# Nanobody design against bacterial VacJ

Target, VacJ: MHEFEKFGFVNRTALAIKPKKPFHDWLQSIEADDYGDYLKDSDVYLLPDYDDIKQMEAWLKKNFDLIFSEQLNQWYVDDSLWPQKRTFKMFNEWFDYWLCTMVSDTQQSQLSK

Starting nanobody (numbered sequentially, without an antibody scheme): QVQLVESGGGLVQAEGSLRLSCLVSGDVPDLNIVGWYRQAPGKQREFVARINARGRLIYADSVRGRFTISKDNSKKTLYLQMGSLQPEDTAVYYCRLDETEIYWGQGTQVTVSS

Predicted complex (target, then binder):
């Protein structure tokens, strides 16, 4: 038995996301600080256990602002500082993202929150 | 009324260490977005370290590997552990809390002698 045969299946799909230059420019427009390597880091959001990528795309098009606003809130709680008119086109310009239909867990312990 | 008070500054020799504390008082439920900034004489205030709303630790390149930010929500206290201090780290250090408004402390002096 190969070690990878012990991987568990997570009953979720996933969105991996990484900020792009427009997000960095927004941060600099508020405070021109050296935030180091934050642009190299990514977040993962677990989505409902959809069957295919088209369902995930539909969810994202409807719900992108939940993700967008959570990303902004990580930096500023005061939403008057956020870009105010957030569209799906803007979301696609401000983030690189990947929709993943399968999530495998390499660990045996239960996920926790 | 929210207030931030820094402490732990002082004079230290190069290569030495200091631990700064920032006590947050007032009606604040959690220390969600907190950070440290510094201002050396004749320079603009610069970013040092931040804990973002998800708990990610972010450091300026000039302090990465030498400084460690942390917080204790139960004590409403933010910390900056500073190691391998150099004369260039001499500054007034300010803590910051980002809520519905941005709150700043009054600052604590750190002086690193050669």
């Amino acid at each position: 038995m190969h070690e990878f045969e012990k991987f568990g299946f997570v009953n979720r799909t996933a969105l991996a996301i990484k900020p792009k230059k427009p997000f960095h420019d927004w941060l600099q427009s508020i405070e021109a600080d050296d935030y180091g390597d934050y642009l190299k880091d990514s977040d993962v959001y677990l989505l409902p256990d959809y069957d295919d990528i088209k369902q995930m795309e539909a969810w994202l098009k409807k719900n992108f602002d939940l993700i967008f606003s959570e990303q902004l809130n990580q930096w500023y709680v005061d939403d008057s500082l956020w870009p105010q008119k957030r569209t799906f086109k803007m979301f696609n310009e401000w983030f690189d993202y990947w929709l993943c239909t399968m999530v495998s867990d390499t660990q045996q312990s239960q996920l926790s929150k | 009324q929210v207030q931030l008070v820094e402490s732990g500054g002082g004079l230290v020799q190069a290569e030495g260490s200091l631990r700064l504390s920032c006590l947050v008082s007032g009606d604040v439920p959690d220390l969600n977005i907190v950070g440290w900034y510094r201002q050396a004489p004749g320079k603009q205030r610069e970013f040092v370290a931040r804990i973002n709303a998800r708990g990610r630790l972010i450091y300026a390149d000039s302090v990465r590997g030498r400084f460690t930010i942390s917080k204790d929500n139960s004590k409403k206290t933010l910390y900056l552990q500073m190691g391998s201090l150099q004369p260039e780290d001499t500054a007034v250090y300010y803590c910051r809390l980002d809520e519905t408004e941005i709150y700043w402390g009054q600052g604590t002096q750190v002086t690193v002698s050669s």

All structures and effects on binding described here were computed, and none was measured experimentally.

## 1. Asp98Asn

The starting design served as the reference, the design to beat. Its CDR3 residue Asp98 only grazed target Trp75, Tyr76 and Val77. With Asn there, predicted binding was weaker. The amide hydrogen-bonded to the Trp75 backbone and lay against Tyr76, while binder Tyr37 and Arg50 gained polar contacts with target Glu31. These gains did not explain the result, and the substitution was dropped.

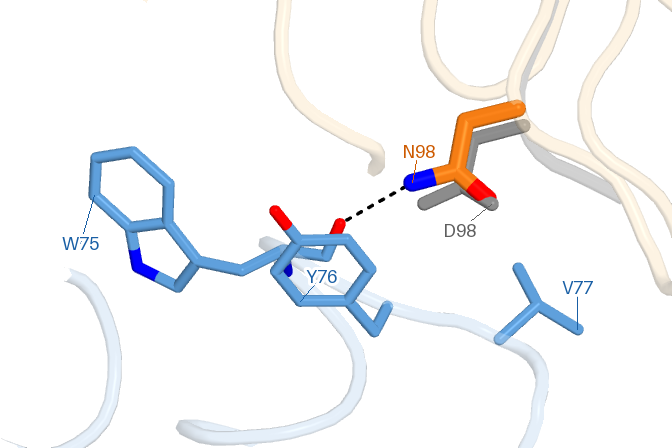
Asp98Asn beside target Trp75, Tyr76 and Val77, with the old side chain in gray, the new one in orange and target residues in blue. Throughout, dashed lines are the polar contacts of just the one model drawn; the text counts only contacts that most of the models share.

## 2. Asn52Leu

In CDR2, Asn52 rested against target Gln74 and hydrogen-bonded to it. The Leu variant was predicted to bind more tightly and became the reference. Leu gave up the hydrogen bond but touched both Gln74 and Trp75. Nonpolar contact with the tryptophan probably outweighed that loss, along with the contacts lost by binder Arg50 (to Trp75) and Arg54 (to Asp43 and Tyr45).

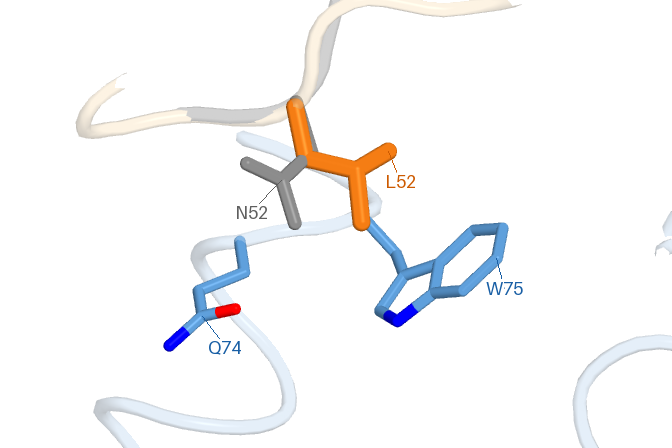
Asn52Leu with target Gln74 and Trp75.

## 3. Thr100Ser

Thr100 in CDR3 lay at the fringe of the interface, brushing target Val77 and Asp78. Ser left predicted binding essentially unchanged and was not kept. Its contacts were equally faint, suggesting that the threonine methyl contributed little.

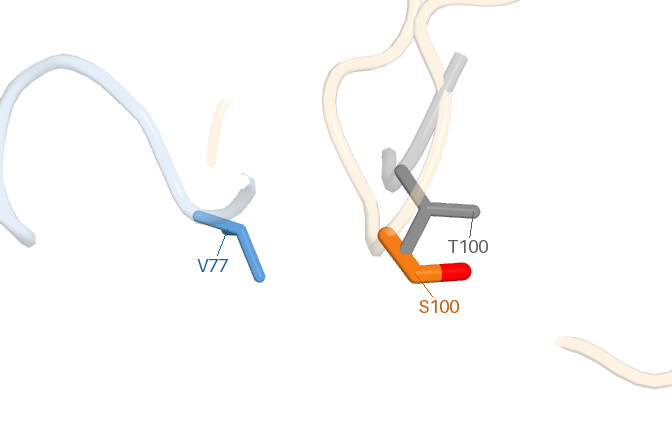
Thr100Ser near target Val77.

## 4. Arg56Trp

Arg56 in CDR2 formed salt bridges with target Asp41 and Asp43. Substituting Trp was predicted to diminish binding sharply, so Arg stayed. The variant could not be placed reliably on the target. A bulky, neutral indole cannot pair with carboxylates as arginine does, which probably cost the binder an anchor.

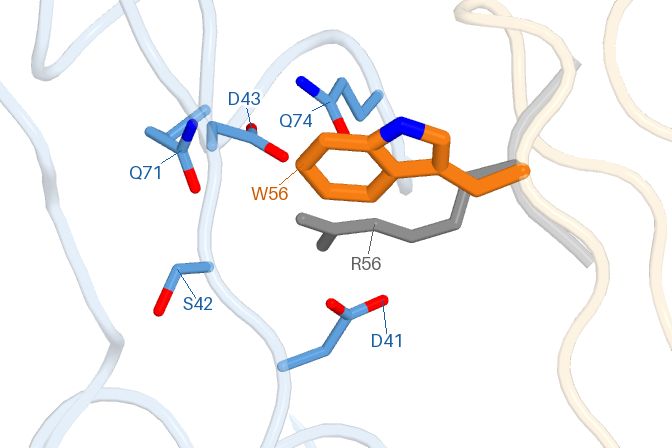
Arg56Trp laid onto the reference pose, near target Asp41, Ser42 and Asp43.

## 5. Thr100Asn

The next substitution put an amide in place of CDR3 Thr100, which skimmed target Val77 and Asp78. Predicted binding was about the same, and the reference stood. Asn kept only a marginal contact with Val77 and apparently found no hydrogen-bond partner on the target.

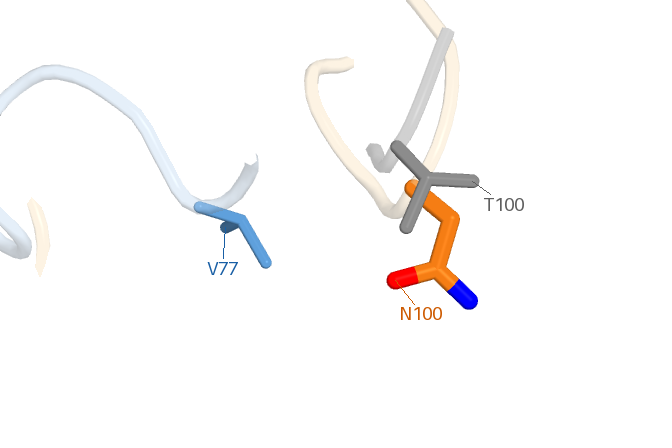
Thr100Asn near target Val77.

## 6. Arg96Tyr

CDR3 residue Arg96 made a salt bridge with target Glu31. The Tyr variant was predicted to bind much more weakly and was discarded. Its ring hardly reached Glu31 or Tyr76. Binder Tyr37 and Arg50 picked up contacts with Glu31, but these did not appear to replace a positive charge at position 96.

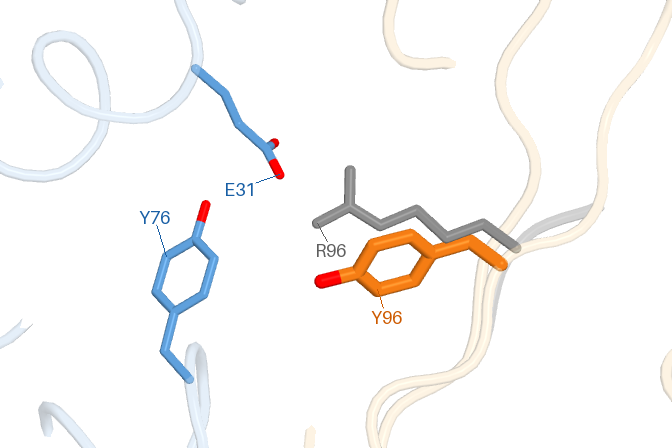
Arg96Tyr with target Glu31 and Tyr76.

## 7. Leu52Phe

Leu52 in CDR2 sat against target Gln74 and Trp75. Enlarging it to Phe weakened predicted binding, so Leu remained. Phe touched the same residues, and binder Ile33 and Arg50 gained some packing, but binder Ala53 lost its contact with Gln74, including a backbone-to-backbone hydrogen bond. The larger ring may have pushed the loop away from the target.

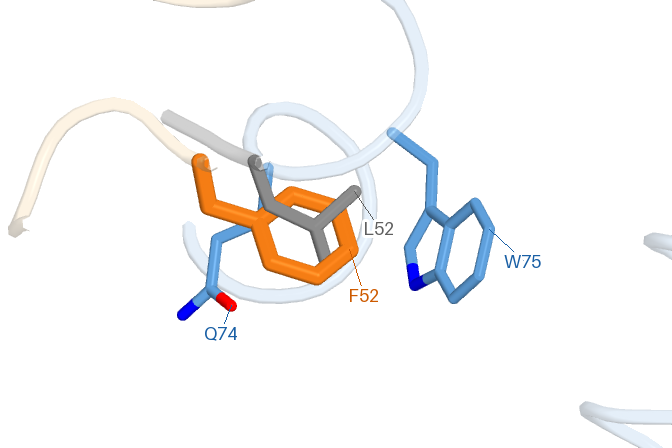
Leu52Phe with target Gln74 and Trp75.

## 8. Leu52Ile

Leu52, in contact with target Gln74 and Trp75, was next exchanged for its isomer. Ile was predicted to diminish binding and was not adopted. It retained both contacts, and binder Tyr37 gained a hydrogen bond to target Glu31, so the contacts offered no clear explanation. Branching closer to the backbone may have fitted less well.

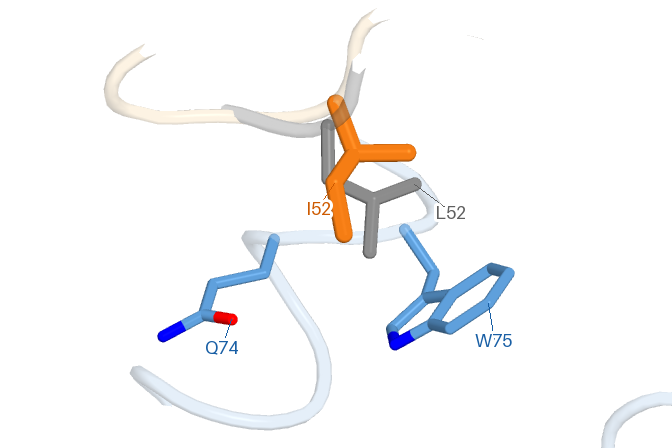
Leu52Ile with target Gln74 and Trp75.

## 9. Ile58Tyr

Ile58 in CDR2 nestled among the target aromatics Tyr35, Tyr38 and Trp75. Predicted binding was weaker with Tyr, and Ile was retained. The new residue hydrogen-bonded to Asp41 and still touched Trp75, but no longer packed against either tyrosine. Binder Arg50 and Arg56 gained hydrogen bonds to Tyr35 and the Ser42 backbone, yet the lost nonpolar fit probably mattered more.

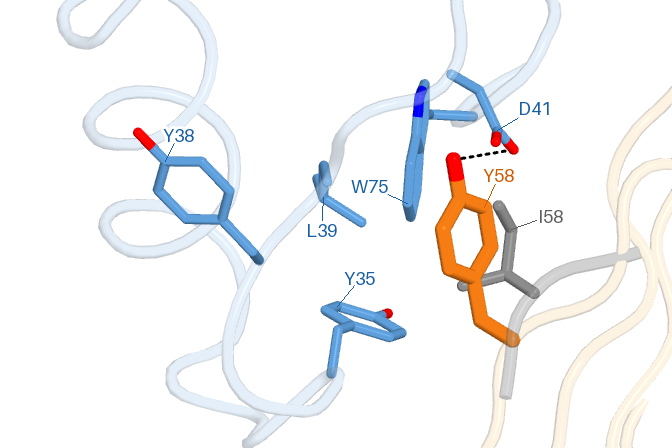
Ile58Tyr among target Tyr35, Tyr38, Asp41 and Trp75.

## 10. Arg56Tyr

This variant placed Tyr at CDR2 position 56, where Arg paired with target Asp41 and Asp43. It was predicted to bind far more weakly and was rejected. As with Trp, no dependable binding pose emerged. A phenol can donate a hydrogen bond, but this acidic patch seemed to need a positive charge.

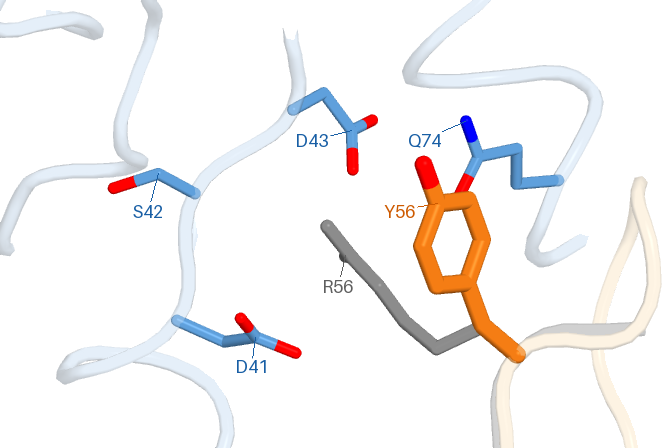
Arg56Tyr superimposed on the reference pose, near target Asp41, Ser42 and Asp43.

## 11. Asp98Gln

Asp98 in CDR3 still made only glancing contact with target Trp75, Tyr76 and Val77. Gln was predicted to boost binding, and this variant became the reference. Its amide hydrogen-bonded to the backbone of both Trp75 and Val77, and it lay against Tyr76. Binder Arg50 exchanged its hydrogen bond to the Trp75 backbone for a salt bridge with Glu31. Since Asn had also removed the negative charge, the longer reach of Gln was the likelier advantage.

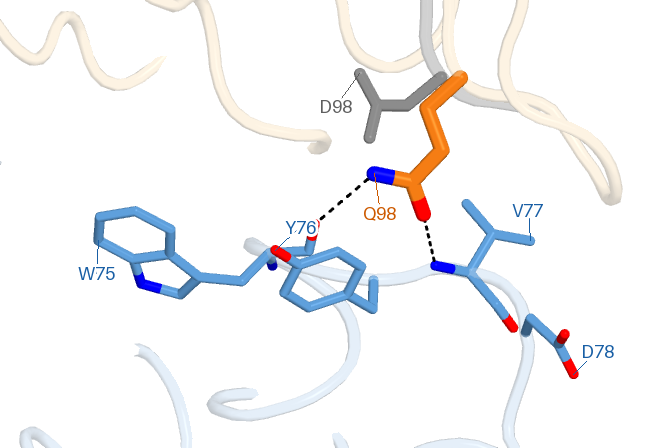
Asp98Gln with target Trp75, Tyr76, Val77 and Asp78.

## 12. Leu52Ser

Small, polar Ser replaced CDR2 Leu52, which covered target Gln74 and Trp75. Predicted binding became much weaker, and the reference was kept. Ser touched only Gln74. Binder Ala53 lost its packing against Gln74, and Phe47 lost a backbone hydrogen bond to target Asp33, although Tyr37 gained a bond to that residue. Ser was probably too small to fill the space beside Trp75.

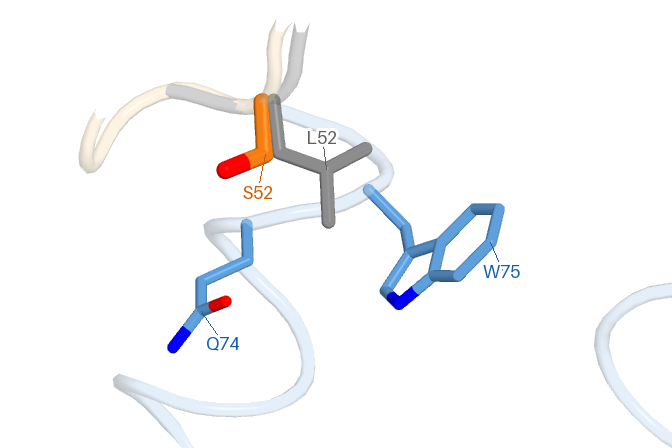
Leu52Ser with target Gln74 and Trp75.

## 13. Arg50Tyr

In the reference, CDR2 residue Arg50 formed a salt bridge with target Glu31. The Tyr variant was predicted to bind more weakly and was set aside. Tyr made no persistent contact with the target. New hydrogen bonds from binder Tyr37 to Asp33 and from Arg56 to Gln74 apparently did not make up for the missing charge pair.

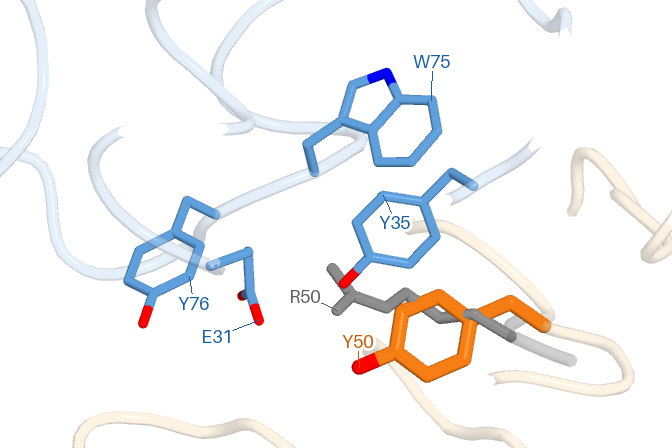
Arg50Tyr near target Glu31, Tyr35, Trp75 and Tyr76.

## 14. Gln98Asn

Gln98 in CDR3 bonded to the backbone of target Trp75 and Val77 and leaned on Tyr76. Shortening it to Asn was predicted to diminish binding, so Gln stayed. Asn kept only the Trp75 bond. Elsewhere, binder Ile33 and Asp61 lost contact with Val77 and Gly36, respectively, while Phe47 gained one with Asp34. The result supported the idea that the amide needed the extra methylene to span this loop.

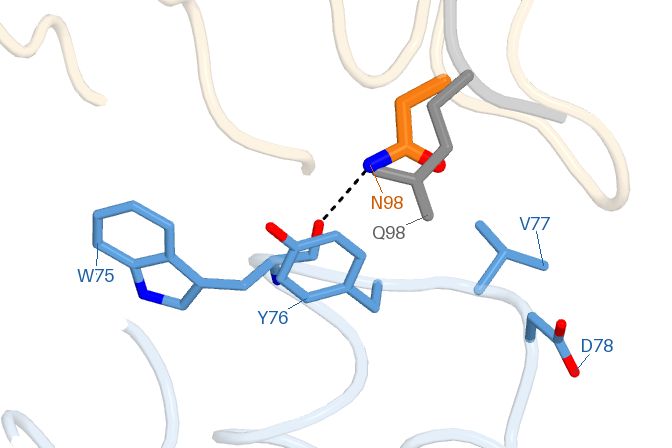
Gln98Asn with target Trp75, Tyr76, Val77 and Asp78.

## 15. Ile58Glu

Ile58 in CDR2 was packed against target Tyr35 and Trp75. With Glu in its place, predicted binding was far weaker, and the variant was dropped. It yielded no trustworthy pose. A carboxylate among aromatic rings and near target Asp41 would probably be both costly to bury and repelled.

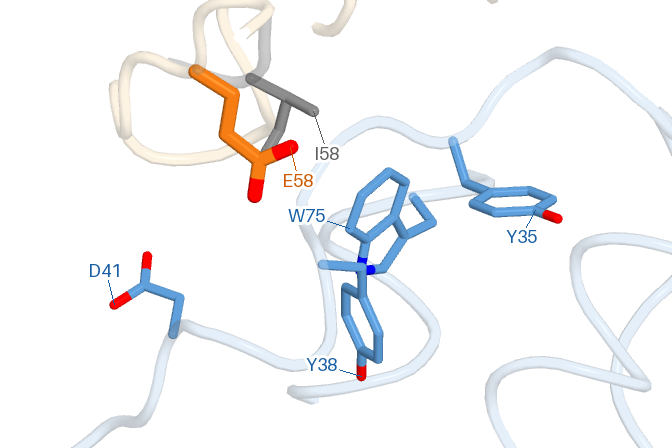
Ile58Glu near target Tyr35, Tyr38, Asp41 and Trp75.

## 16. Arg54Asn

CDR2 residue Arg54 lay against target Glu70 and Gln74, forming a salt bridge with Glu70. Asn made predicted binding stronger and was carried into the new reference. It touched only Gln74. Nearby, binder Arg56 gained packing against Asp41 and a hydrogen bond to the Ser42 backbone, while Ile33 lost contact with Val77. Removing a long, like-charged neighbor may have let Arg56 settle better, and the Glu70 salt bridge appeared dispensable.

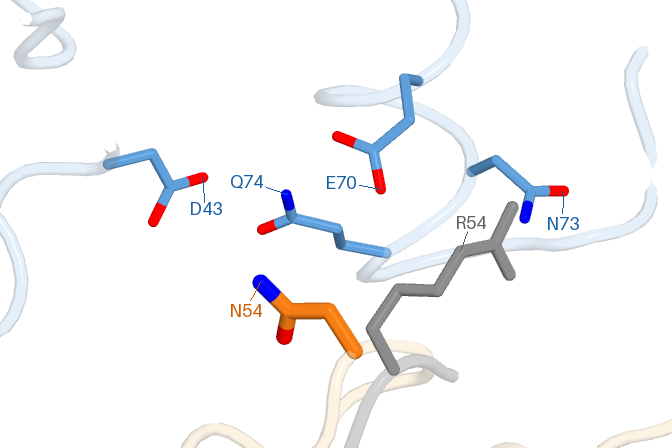
Arg54Asn near target Asp43, Glu70, Asn73 and Gln74.

## 17. Ile58Trp

Here Trp replaced CDR2 Ile58, which contacted target Tyr35 and Trp75. The variant was predicted to bind much more weakly and was not kept. The indole touched Tyr35, Asp37, Tyr38, Asp41 and Trp75 and hydrogen-bonded to the Tyr35 backbone. Binder Ile33 regained contact with Val77, but Arg56 lost its bond to Ser42. The wider contact may have reflected crowding rather than a good fit.

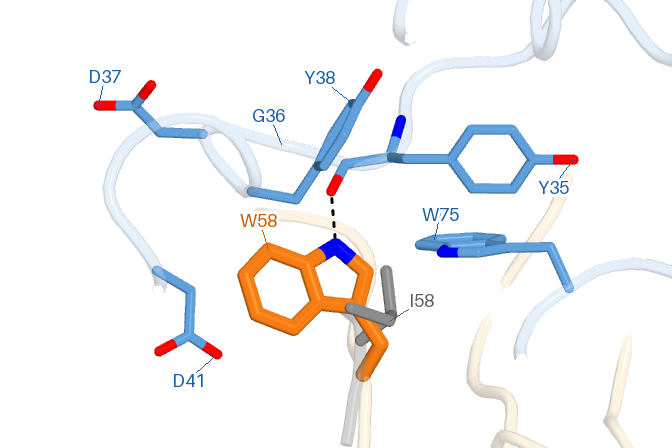
Ile58Trp among target Tyr35, Asp37, Tyr38, Asp41 and Trp75.

## 18. Glu99Asp

Glu99 in CDR3 made only a faint contact with target Val77. Asp had no appreciable effect on predicted binding, and the reference stood. The shorter acid brushed Val77 in the same way, suggesting that length mattered little here.

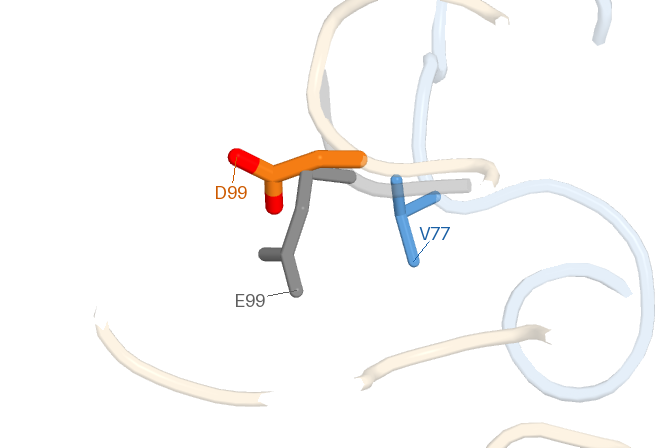
Glu99Asp near target Val77.

## 19. Glu99Phe

The same Glu99, at the edge of target Val77, was changed to Phe. Predicted binding stayed about level, so Glu was retained. The ring scarcely reached Val77, although binder Ile33 gained contact with that residue. Position 99 was probably too peripheral for charge or hydrophobicity to count.

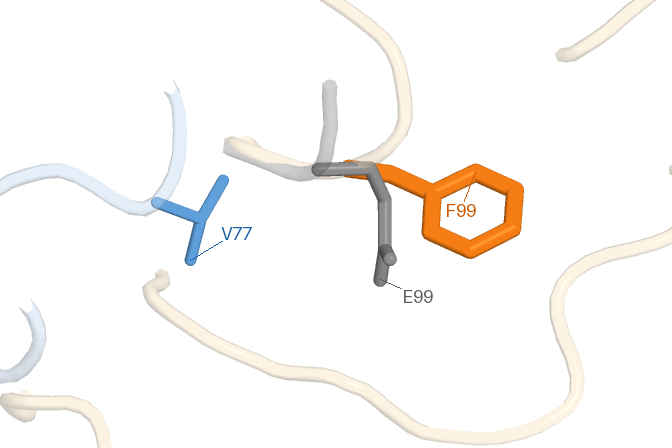
Glu99Phe near target Val77.

## 20. The best design and what VacJ wants

The best design combined Asn52Leu, Arg54Asn and Asp98Gln. It had a confidently modelled interface and was predicted to bind far more tightly than the starting nanobody.

Final sequence: QVQLVESGGGLVQAEGSLRLSCLVSGDVPDLNIVGWYRQAPGKQREFVARILANGRLIYADSVRGRFTISKDNSKKTLYLQMGSLQPEDTAVYYCRLQETEIYWGQGTQVTVSS

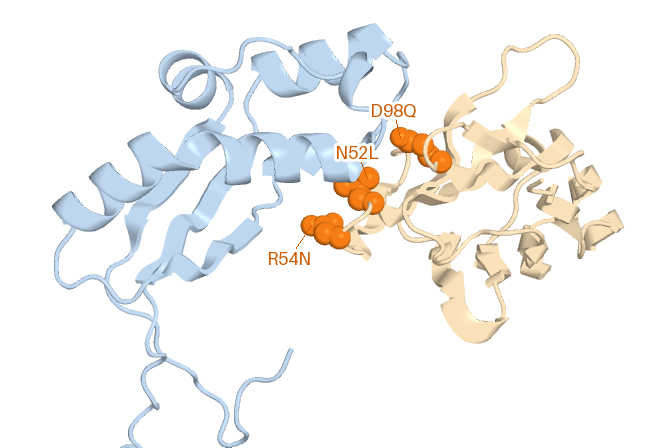
The final complex, with the target in pale blue, the binder in pale orange and side chains that differ from the start as orange spheres.

The predictions favored positive charge at specific acidic sites: binder Arg56 against target Asp41 and Asp43, and Arg96 and Arg50 against Glu31. Aromatic replacements weakened predicted binding at all three positions, most severely at 56 and 96. At position 54, however, Asn was preferred over an Arg paired with Glu70.

Around target Trp75, the predictions favored medium-sized aliphatic side chains, namely Leu52 and Ile58. Shape mattered, since even Ile fell short of Leu at 52. Larger rings at either position, Ser at 52 and an acid at 58 were disfavored. At binder position 98, Gln was preferred over Asp and Asn, probably because it reached the backbone of both Trp75 and Val77.

Binder Ile33, Phe47, Ala53, Asp61 and Arg64 also contacted the target in the final model but were not varied, while positions 99 and 100 were indifferent to the substitutions tried. Overall, the predictions favored snug fit and well-placed charge over added bulk or extra contacts.